# Changing an antibody Fv against the ubiquitin-like protein MDY2

The target, MDY2 from Saccharomyces cerevisiae: MAHHHHHHVDDDDKMDNAAVHLTLKKIQAPKFSIEHDFSPSDTILQIKQHLISEEKASHISEIKLLLKGKVLHDNLFLSDLKVTPANSTITVMIKPNP

The starting Fv, numbered sequentially along each chain: VH: QVQLVQSGAEVKKPGSSVKVSCKASGGSISRFIISWVRQAPGQGLEWMGWIIPKDGITNYAQKFQGRVIITADESSNTAYMELNSLKSEDTAVYYCAKDRSIISDDDSDINYDALGIWGQGTMVTVSS VL: DIVLTQTPLSLPVSLGDQASISCRSSQSYVNDDGDYLFHWYLQKPGQSPKLLIYKVSNRYSGVPDRFSGSGSGTDFTLKISRVEAEDLGVYFCSQRRSYEGTTFGAGTKLELK

Modelled complex:
Amino acid sequence: MAHHHHHHVDDDDKMDNAAVHLTLKKIQAPKFSIEHDFSPSDTILQIKQHLISEEKASHISEIKLLLKGKVLHDNLFLSDLKVTPANSTITVMIKPNP
Amino acid sequence: QVQLVQSGAEVKKPGSSVKVSCKASGGSISRFIISWVRQAPGQGLEWMGWIIPKDGITNYAQKFQGRVIITADESSNTAYMELNSLKSEDTAVYYCAKDRSIISDDDSDINYDALGIWGQGTMVTVSS
Amino acid sequence: DIVLTQTPLSLPVSLGDQASISCRSSQSYVNDDGDYLFHWYLQKPGQSPKLLIYKVSNRYSGVPDRFSGSGSGTDFTLKISRVEAEDLGVYFCSQRRSYEGTTFGAGTKLELK
């Protein structure tokens, strides 16, 4: 019998598991602004994957994300971001496909 | 210090296209955004768009969307602005300018968030 | 659309005068650091524009201290304490909105009476 792993997202109410509420805003045409709650244990890659799932982009490689003018690397954990209510907007830039 | 040198003046007929070059020296264009701004004779400044040369990511002013193409070639340290379907109203001096720095890991450059260094301008005259 | 309204459009002066140029934005904007990305440029006759004041009140490198900028919200002002001949030209305000672009005012021509 395969080992069964419980997914405890809702049961992890401790500080490290508090939701990270982000606004994902693309300022290039066509523009969009969408909101989503992420886990603090998610990485920037999960933000890019979310944008693809929302049909805002086709490939990870075309997405660049910025916070406070700095490019966010894919492996950066969301818990390492200094997000506040006044500073919870991630700028989305999307490279045109060749 | 970065310097931007633009290609020479051009005379064009309506319906044609122009491509203005902007060569950087004293620094790599991969480190900063390049903006393009134009100025019709006796008129004010009009922002056209920018490029992040490292990634080829662009943003265009709505007025120019569909007519302007901004590109960059890191190997020649040169950005380009192409404006298609020219009209007499496109007669202007076209400037490139160094915009804010894009540095992901180490930001020792002062970010003015402004157009700090400008090319000399390229006069484009559109006439029959 | 953001609109920047400069007043006056023409400012005749005598050398040594104090000069004041106003710029009003149709929308207030601050970046993620709380800075107004509001700037002033000077274009002397026959030259490219040059950055004069950045982020409201900061003088760009080489700009004399007779130039000062101020303002907040939607209202911004450039002052020249004692106009010199080299200060003549057209002054443009601008507002940058992060990566969305830059808007310019129509310009104020500083010229001798």

All structures and effects on binding here are computed predictions, not measurements.

## Round 1: heavy D55R

Heavy D55R is predicted to give a worse binder than the starting design. It reverses a charge in CDR-H2, but neither design settles into a reliable pose, so no contact explains the difference. The start remains the running best.

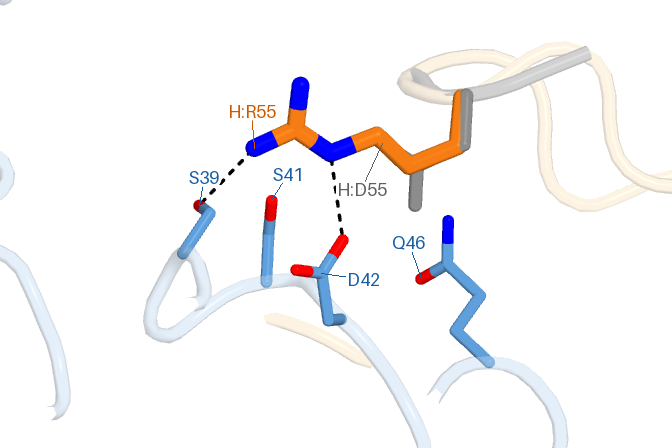
Heavy D55R near target S39, S41, D42 and Q46, with the parent laid onto the variant's pose (old side chain gray, new orange, target residues blue). In every panel, a dashed line is a polar contact in that particular model; the text goes by what most predictions agree on, which may be fewer bonds.

## Round 2: heavy I33F + S104G + D105V + light V56A

If heavy I33F + S104G + D105V + light V56A is applied, predicted binding goes down. The set adds an aromatic ring to CDR-H1, removes two polar side chains from CDR-H3 and trims CDR-L2. The pose stays uncertain, and no single change can be blamed.

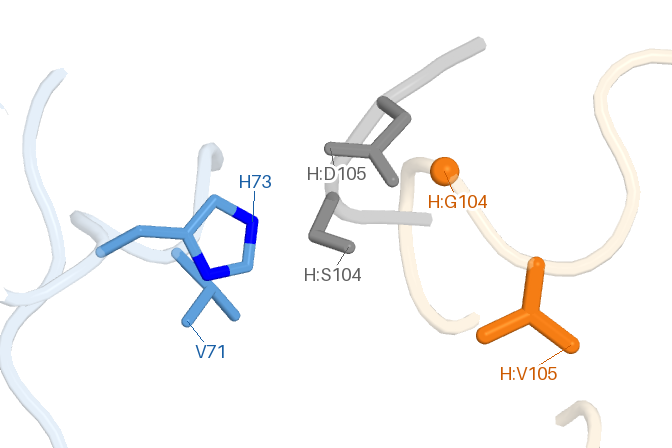
Heavy S104G and D105V near target V71 and H73.

## Round 3: light E100D

By the model's reckoning, the light E100D variant is a weaker binder than the running best. Aspartate keeps the negative charge in CDR-L3 but is one methylene shorter. Reach may matter here, although there is no dependable pose to confirm it.

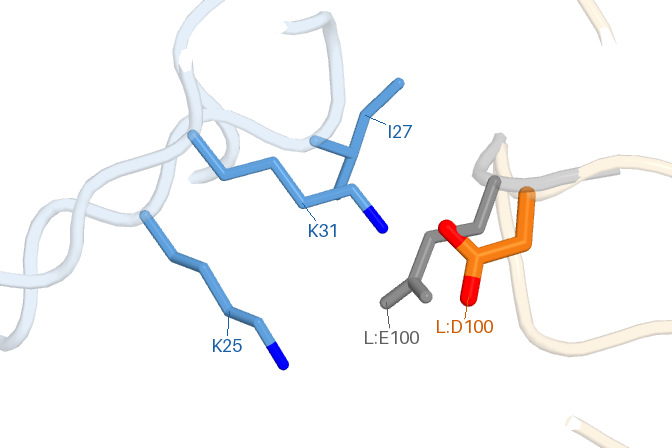
Light E100D near target K25, I27 and K31.

## Round 4: heavy N59R + I102Q + S104T

Under heavy N59R + I102Q + S104T, computed binding is worse. CDR-H2 gains a positive charge, while CDR-H3 trades a hydrophobic residue for a polar one and gains a branched side chain. The Fv still finds no definite placement, leaving the cause open.

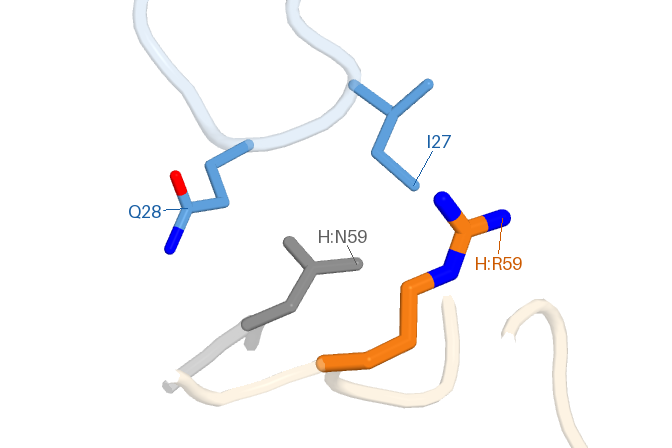
Heavy N59R near target I27 and Q28.

## Round 5: light D32Y

Light D32Y is predicted to give a better binder. A credible pose now appears, with the new CDR-L1 tyrosine lying against the target loop at K68 and G69. A flat ring can cover a lysine's hydrocarbon stem and the exposed backbone at a glycine, which probably offers a better foothold than the small, strongly hydrated aspartate. This variant becomes the running best.

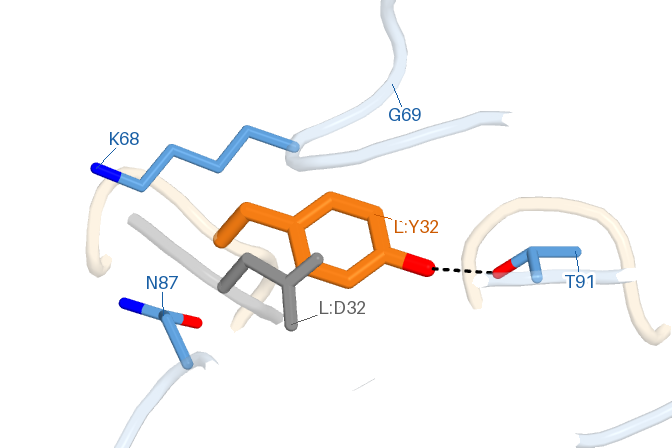
Light D32Y near target K68, G69, N87 and T91.

## Round 6: heavy S101D + D106E + S108D + D109K

With heavy S101D + D106E + S108D + D109K applied, predicted binding goes up. None of these CDR-H3 positions has a lasting contact beforehand, and afterward only D108 grazes target G69. So little contact does not explain the gain, which may come from the loop's shape or its rearranged charges. All four changes are carried forward.

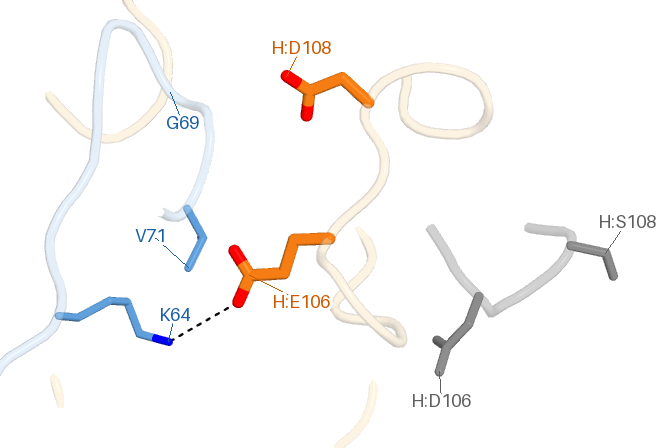
Heavy S108D and D106E near target K64, G69 and V71, with the parent laid onto the variant's pose.

## Round 7: heavy I52P + D108E + light Y29V + S98A

The model rates heavy I52P + D108E + light Y29V + S98A as a far weaker binder than the running best. The original residues make only glancing contacts: heavy I52 with target K64 and M93, heavy D108 with G69, and light Y29 and S98 with K68 and G69. Yet the variant has no reliable pose. Proline may distort CDR-H2, or several small losses may add up.

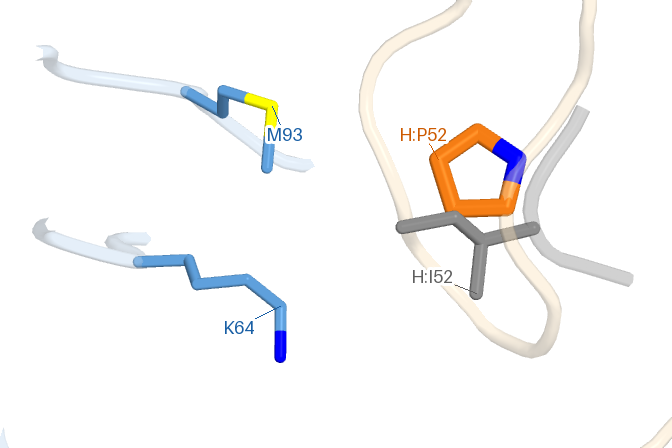
Heavy I52P near target K64 and M93, with the variant laid onto the parent's pose.

## Round 8: light Y29V + Y32Q + S98A + Y99I

Under light Y29V + Y32Q + S98A + Y99I, modelled binding is far worse. In the running best, light Y32 rests against target L67, K68, K70 and K82, with a backbone-to-backbone hydrogen bond to K68. Light Y99, in CDR-L3, covers target L66, G69 and M93.

In the variant the pose moves. Light Q32 hydrogen-bonds to target K68, N87 and T89, light I99 meets I27 and M93, and light V29 and A98 lose hold of the target. The heavy chain gains contacts with target V71, M93 and K95, but these evidently fail to compensate, perhaps because three aromatic rings are gone at once.

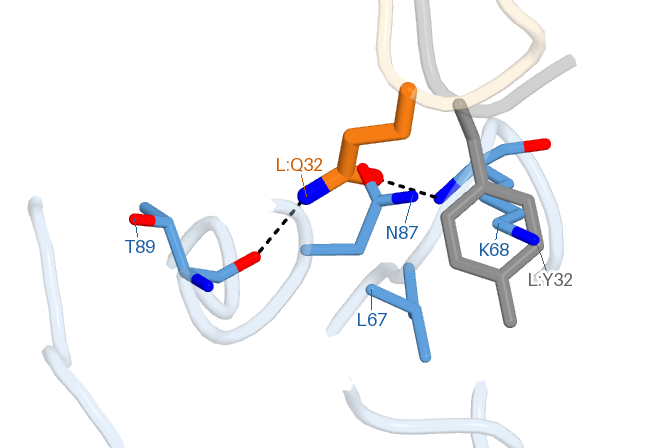
Light Y32Q near target L67, K68, N87 and T89, with the parent laid onto the variant's pose.

## Round 9: heavy W50Y + I57V + light S98Q + Y99S

Heavy W50Y + I57V + light S98Q + Y99S is predicted to give a much worse binder. Heavy W50 and I57 in CDR-H2 join light Y99 around target M93, with I57 also reaching K95. All three shrink, light position 98 grows beside the target's K68 loop, and the pose becomes uncertain. Stripping nonpolar cover from the methionine is a plausible cause.

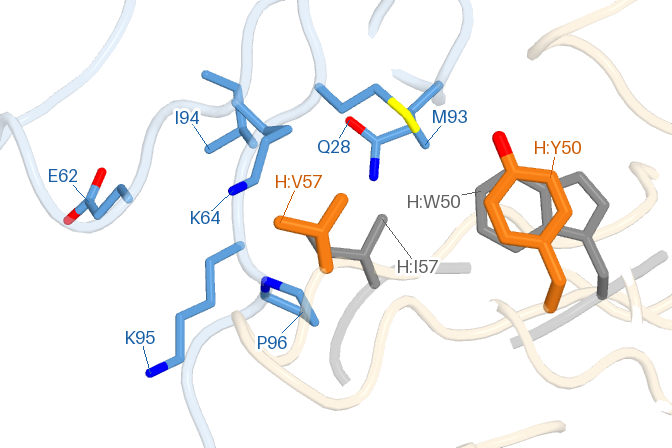
Heavy I57V and W50Y near target Q28, K64, M93 and K95.

## Round 10: heavy R100N + E106M + light Y32H + E100Y

If heavy R100N + E106M + light Y32H + E100Y is applied, predicted binding drops sharply. Heavy R100 only brushes target G69 and heavy E106 has no stable contact, whereas light Y32 holds the K68 loop and light E100 leans on target I27. No trustworthy pose survives. The light-chain changes disturb more of the interface and are the likelier culprits, though neither is tested alone.

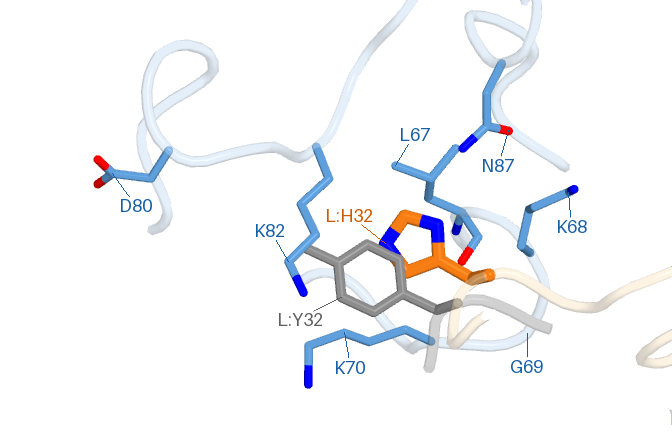
Light Y32H near target L67, K68, K70 and K82, with the variant laid onto the parent's pose.

## Round 11: heavy D105F

By the model's reckoning, heavy D105F binds more weakly than the running best. Neither side chain at this CDR-H3 position engages the target consistently, so contacts do not account for the loss. The ring adds hydrophobic surface without finding a partner on the target.

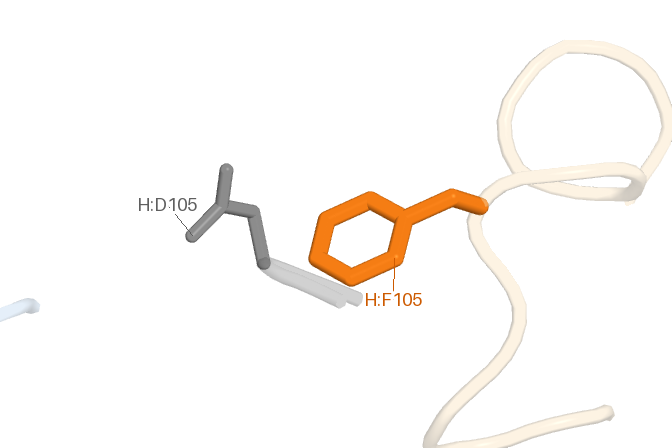
Heavy D105F, with the parent laid onto the variant's pose and no target residue close enough to draw.

## Round 12: heavy I52V + light Y29G + Y99F

Under heavy I52V + light Y29G + Y99F, computed binding is far worse, and the Fv loses its defined placement. Heavy I52 is shortened beside target K64 and M93, and light Y99 loses its hydroxyl at L66, G69 and M93. Light Y29, at the edge of the target's K68 loop, loses its whole side chain, which may loosen CDR-L1. The three effects cannot be separated.

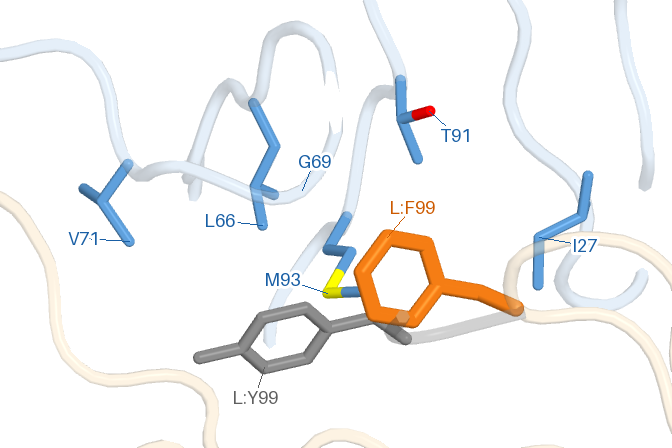
Light Y99F near target I27, L66, G69 and M93.

## Round 13: heavy I102G + light V30L + S98D

Heavy I102G + light V30L + S98D is predicted to give a far better binder. The changed residues themselves touch little. Heavy position 102 stays clear of the target, light position 30 loses its backbone hydrogen bond to target K68, and light position 98 moves from skimming K68 and G69 to skimming I27.

Meanwhile the Fv reseats itself. In CDR-H2, heavy I52 closes on target M93, D55 on K95 and N59 on Q28. Heavy Q65 leaves target A29, and light Y32 gives up L67 and its backbone bond to K68. The gain probably comes from this new fit, perhaps helped by a more flexible CDR-H3 and an added acid near a lysine-rich surface. The three changes together enter the running best.

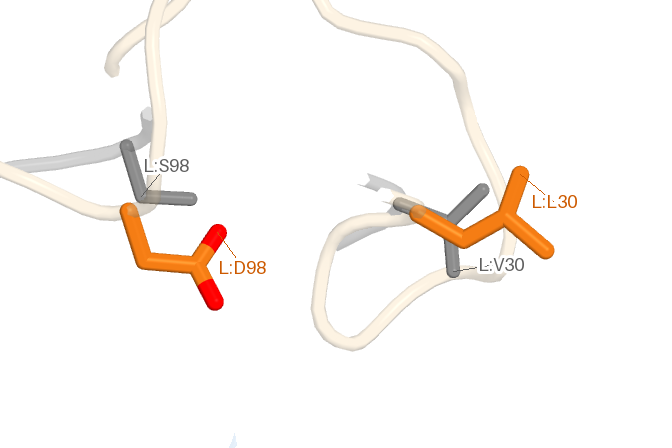
Light S98D and V30L, with the parent laid onto the variant's pose and no target residue close enough to draw.

## Round 14: heavy G56P + light Y32F + Y99W

With heavy G56P + light Y32F + Y99W applied, predicted binding falls steeply. Light W99 keeps the tyrosine's contacts with target I27, L66 and M93 and adds G69 and T91. Heavy P56 grazes K95 as well as P96, and neighboring heavy D55 gains contacts with K64 and K95. However, light F32 and heavy K109 both lose target G69. A broader footprint is no guarantee of a better fit: the larger ring may crowd the site, or proline may strain CDR-H2.

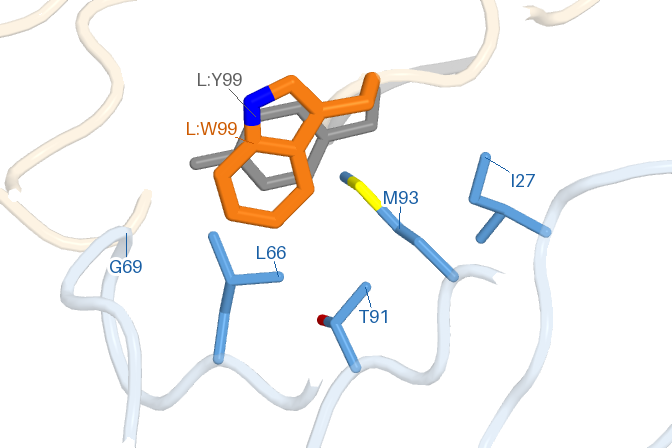
Light Y99W near target I27, L66, G69, T91 and M93.

## Round 15: heavy D105I

The model rates heavy D105I as about as good a binder as the running best. Position 105 stays off the target, while heavy D55 adds contact with target K64 and heavy D108 shifts its packing from V71 to H73. Like phenylalanine in round 11, isoleucine finds nothing to bury against, and the change is not kept.

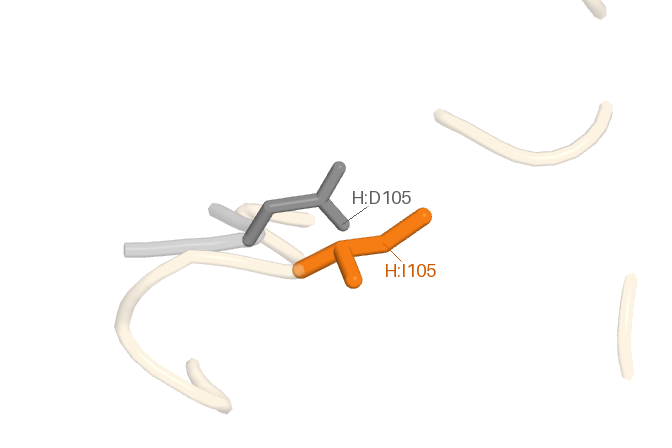
Heavy D105I, with no target residue close enough to draw.

## Round 16: heavy N59W + light Y32H + E100W

Under heavy N59W + light Y32H + E100W, modelled binding is far worse. In the running best, heavy N59 sits against target Q28, light Y32 against K68 and G69, and light E100 against I27 while forming a salt bridge with K25. Tryptophan cannot replace that charge pair, and two bulky rings may not fit beside the same target loop. The variant has no dependable pose.

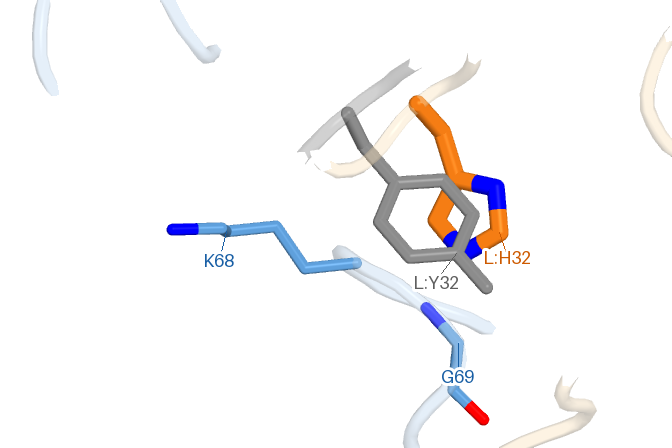
Light Y32H near target K68 and G69, with the variant laid onto the parent's pose.

## Round 17: heavy K109W + I110L + light Y32L

Heavy K109W + I110L + light Y32L is predicted to give a worse binder. In CDR-H3, W109 touches target G69 and K70 just as lysine does. Heavy L110 keeps L66 and the backbone hydrogen bond to G69, but trades V71 for M93. Light L32 only brushes target K68, T89 and T91. Elsewhere heavy D55 gains K64, while heavy I52 and D108 lose their packing against M93 and V71. A looser grip on the target's K68–V71 loop may explain the decline.

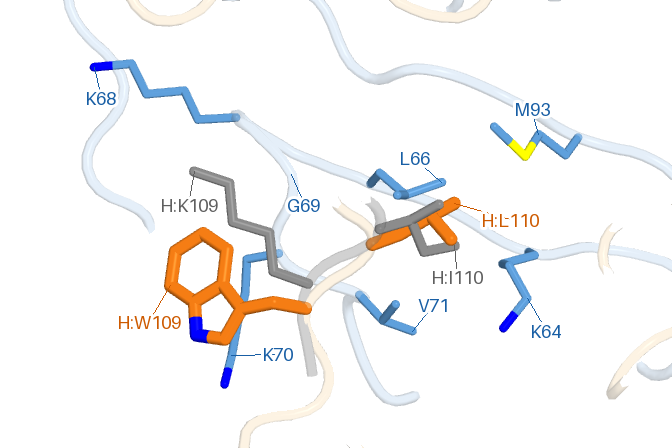
Heavy I110L and K109W near target L66, G69, K70, V71 and M93.

## Round 18: heavy D99G

If heavy D99G is applied, predicted binding goes down sharply. Neither residue at this position, at the base of CDR-H3, has a lasting target contact. Yet heavy D108 loses its backbone hydrogen bond with target V71, I110 leaves L66 and N59 leaves Q28. New contacts from heavy Q65 and light Y29 and Y32 do not make up for this. The aspartate probably supports the loop's shape from within.

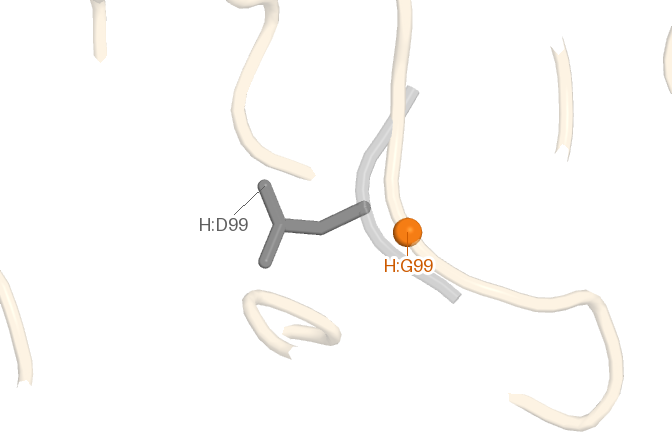
Heavy D99G, with the parent laid onto the variant's pose and no target residue close enough to draw.

## The resulting design

The best design overall comes from round 13 and carries heavy S101D + I102G + D106E + S108D + D109K + light V30L + D32Y + S98D. It is predicted to bind far better than the start, through a confidently modelled interface.

Its sequence: VH: QVQLVQSGAEVKKPGSSVKVSCKASGGSISRFIISWVRQAPGQGLEWMGWIIPKDGITNYAQKFQGRVIITADESSNTAYMELNSLKSEDTAVYYCAKDRDGISDEDDKINYDALGIWGQGTMVTVSS VL: DIVLTQTPLSLPVSLGDQASISCRSSQSYLNYDGDYLFHWYLQKPGQSPKLLIYKVSNRYSGVPDRFSGSGSGTDFTLKISRVEAEDLGVYFCSQRRDYEGTTFGAGTKLELK

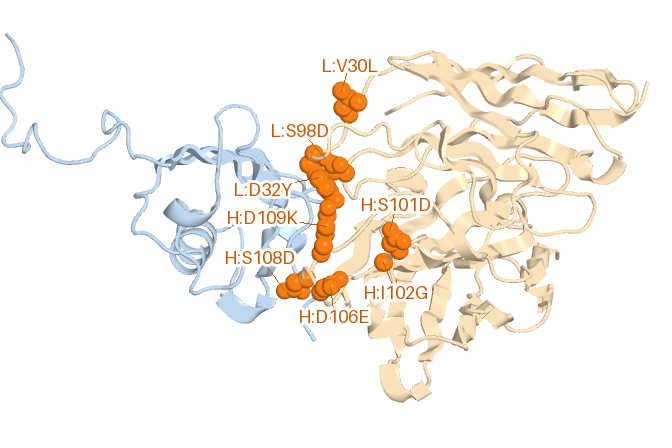
The whole final complex, with the target pale blue, the binder pale orange and side chains that differ from the start as orange spheres.

## What this target wants from a binder

The predictions favor nonpolar cover for the target's I27, L66, V71 and M93. Heavy W50, I52 and I57 and light Y99 surround M93, with light Y99 also reaching I27 and L66, and heavy I110 covering L66 and V71. Around this patch they favor acids that meet target lysines: heavy D55 pairs with K64, and light E100 with K25.

The target's K68–V71 loop favors an aromatic ring and backbone partners. Light Y32 lies against K68 and G69, and is the only change predicted to help when tested alone. Heavy I110 and D108 bond to the target backbone at G69 and V71, D108 also hydrogen-bonds to H73, and heavy D107 and K109 flank K70. At another edge, heavy T58 and N59 hold target Q28.

The predictions argue against replacing light Y32, Y99 or E100, shrinking the residues around target M93, or putting proline in CDR-H2, though most of that evidence comes from combined changes. Hydrophobic residues at heavy position 105 bring no predicted benefit. Finally, they favor keeping heavy D99, which appears to matter greatly without any steady contact with the target.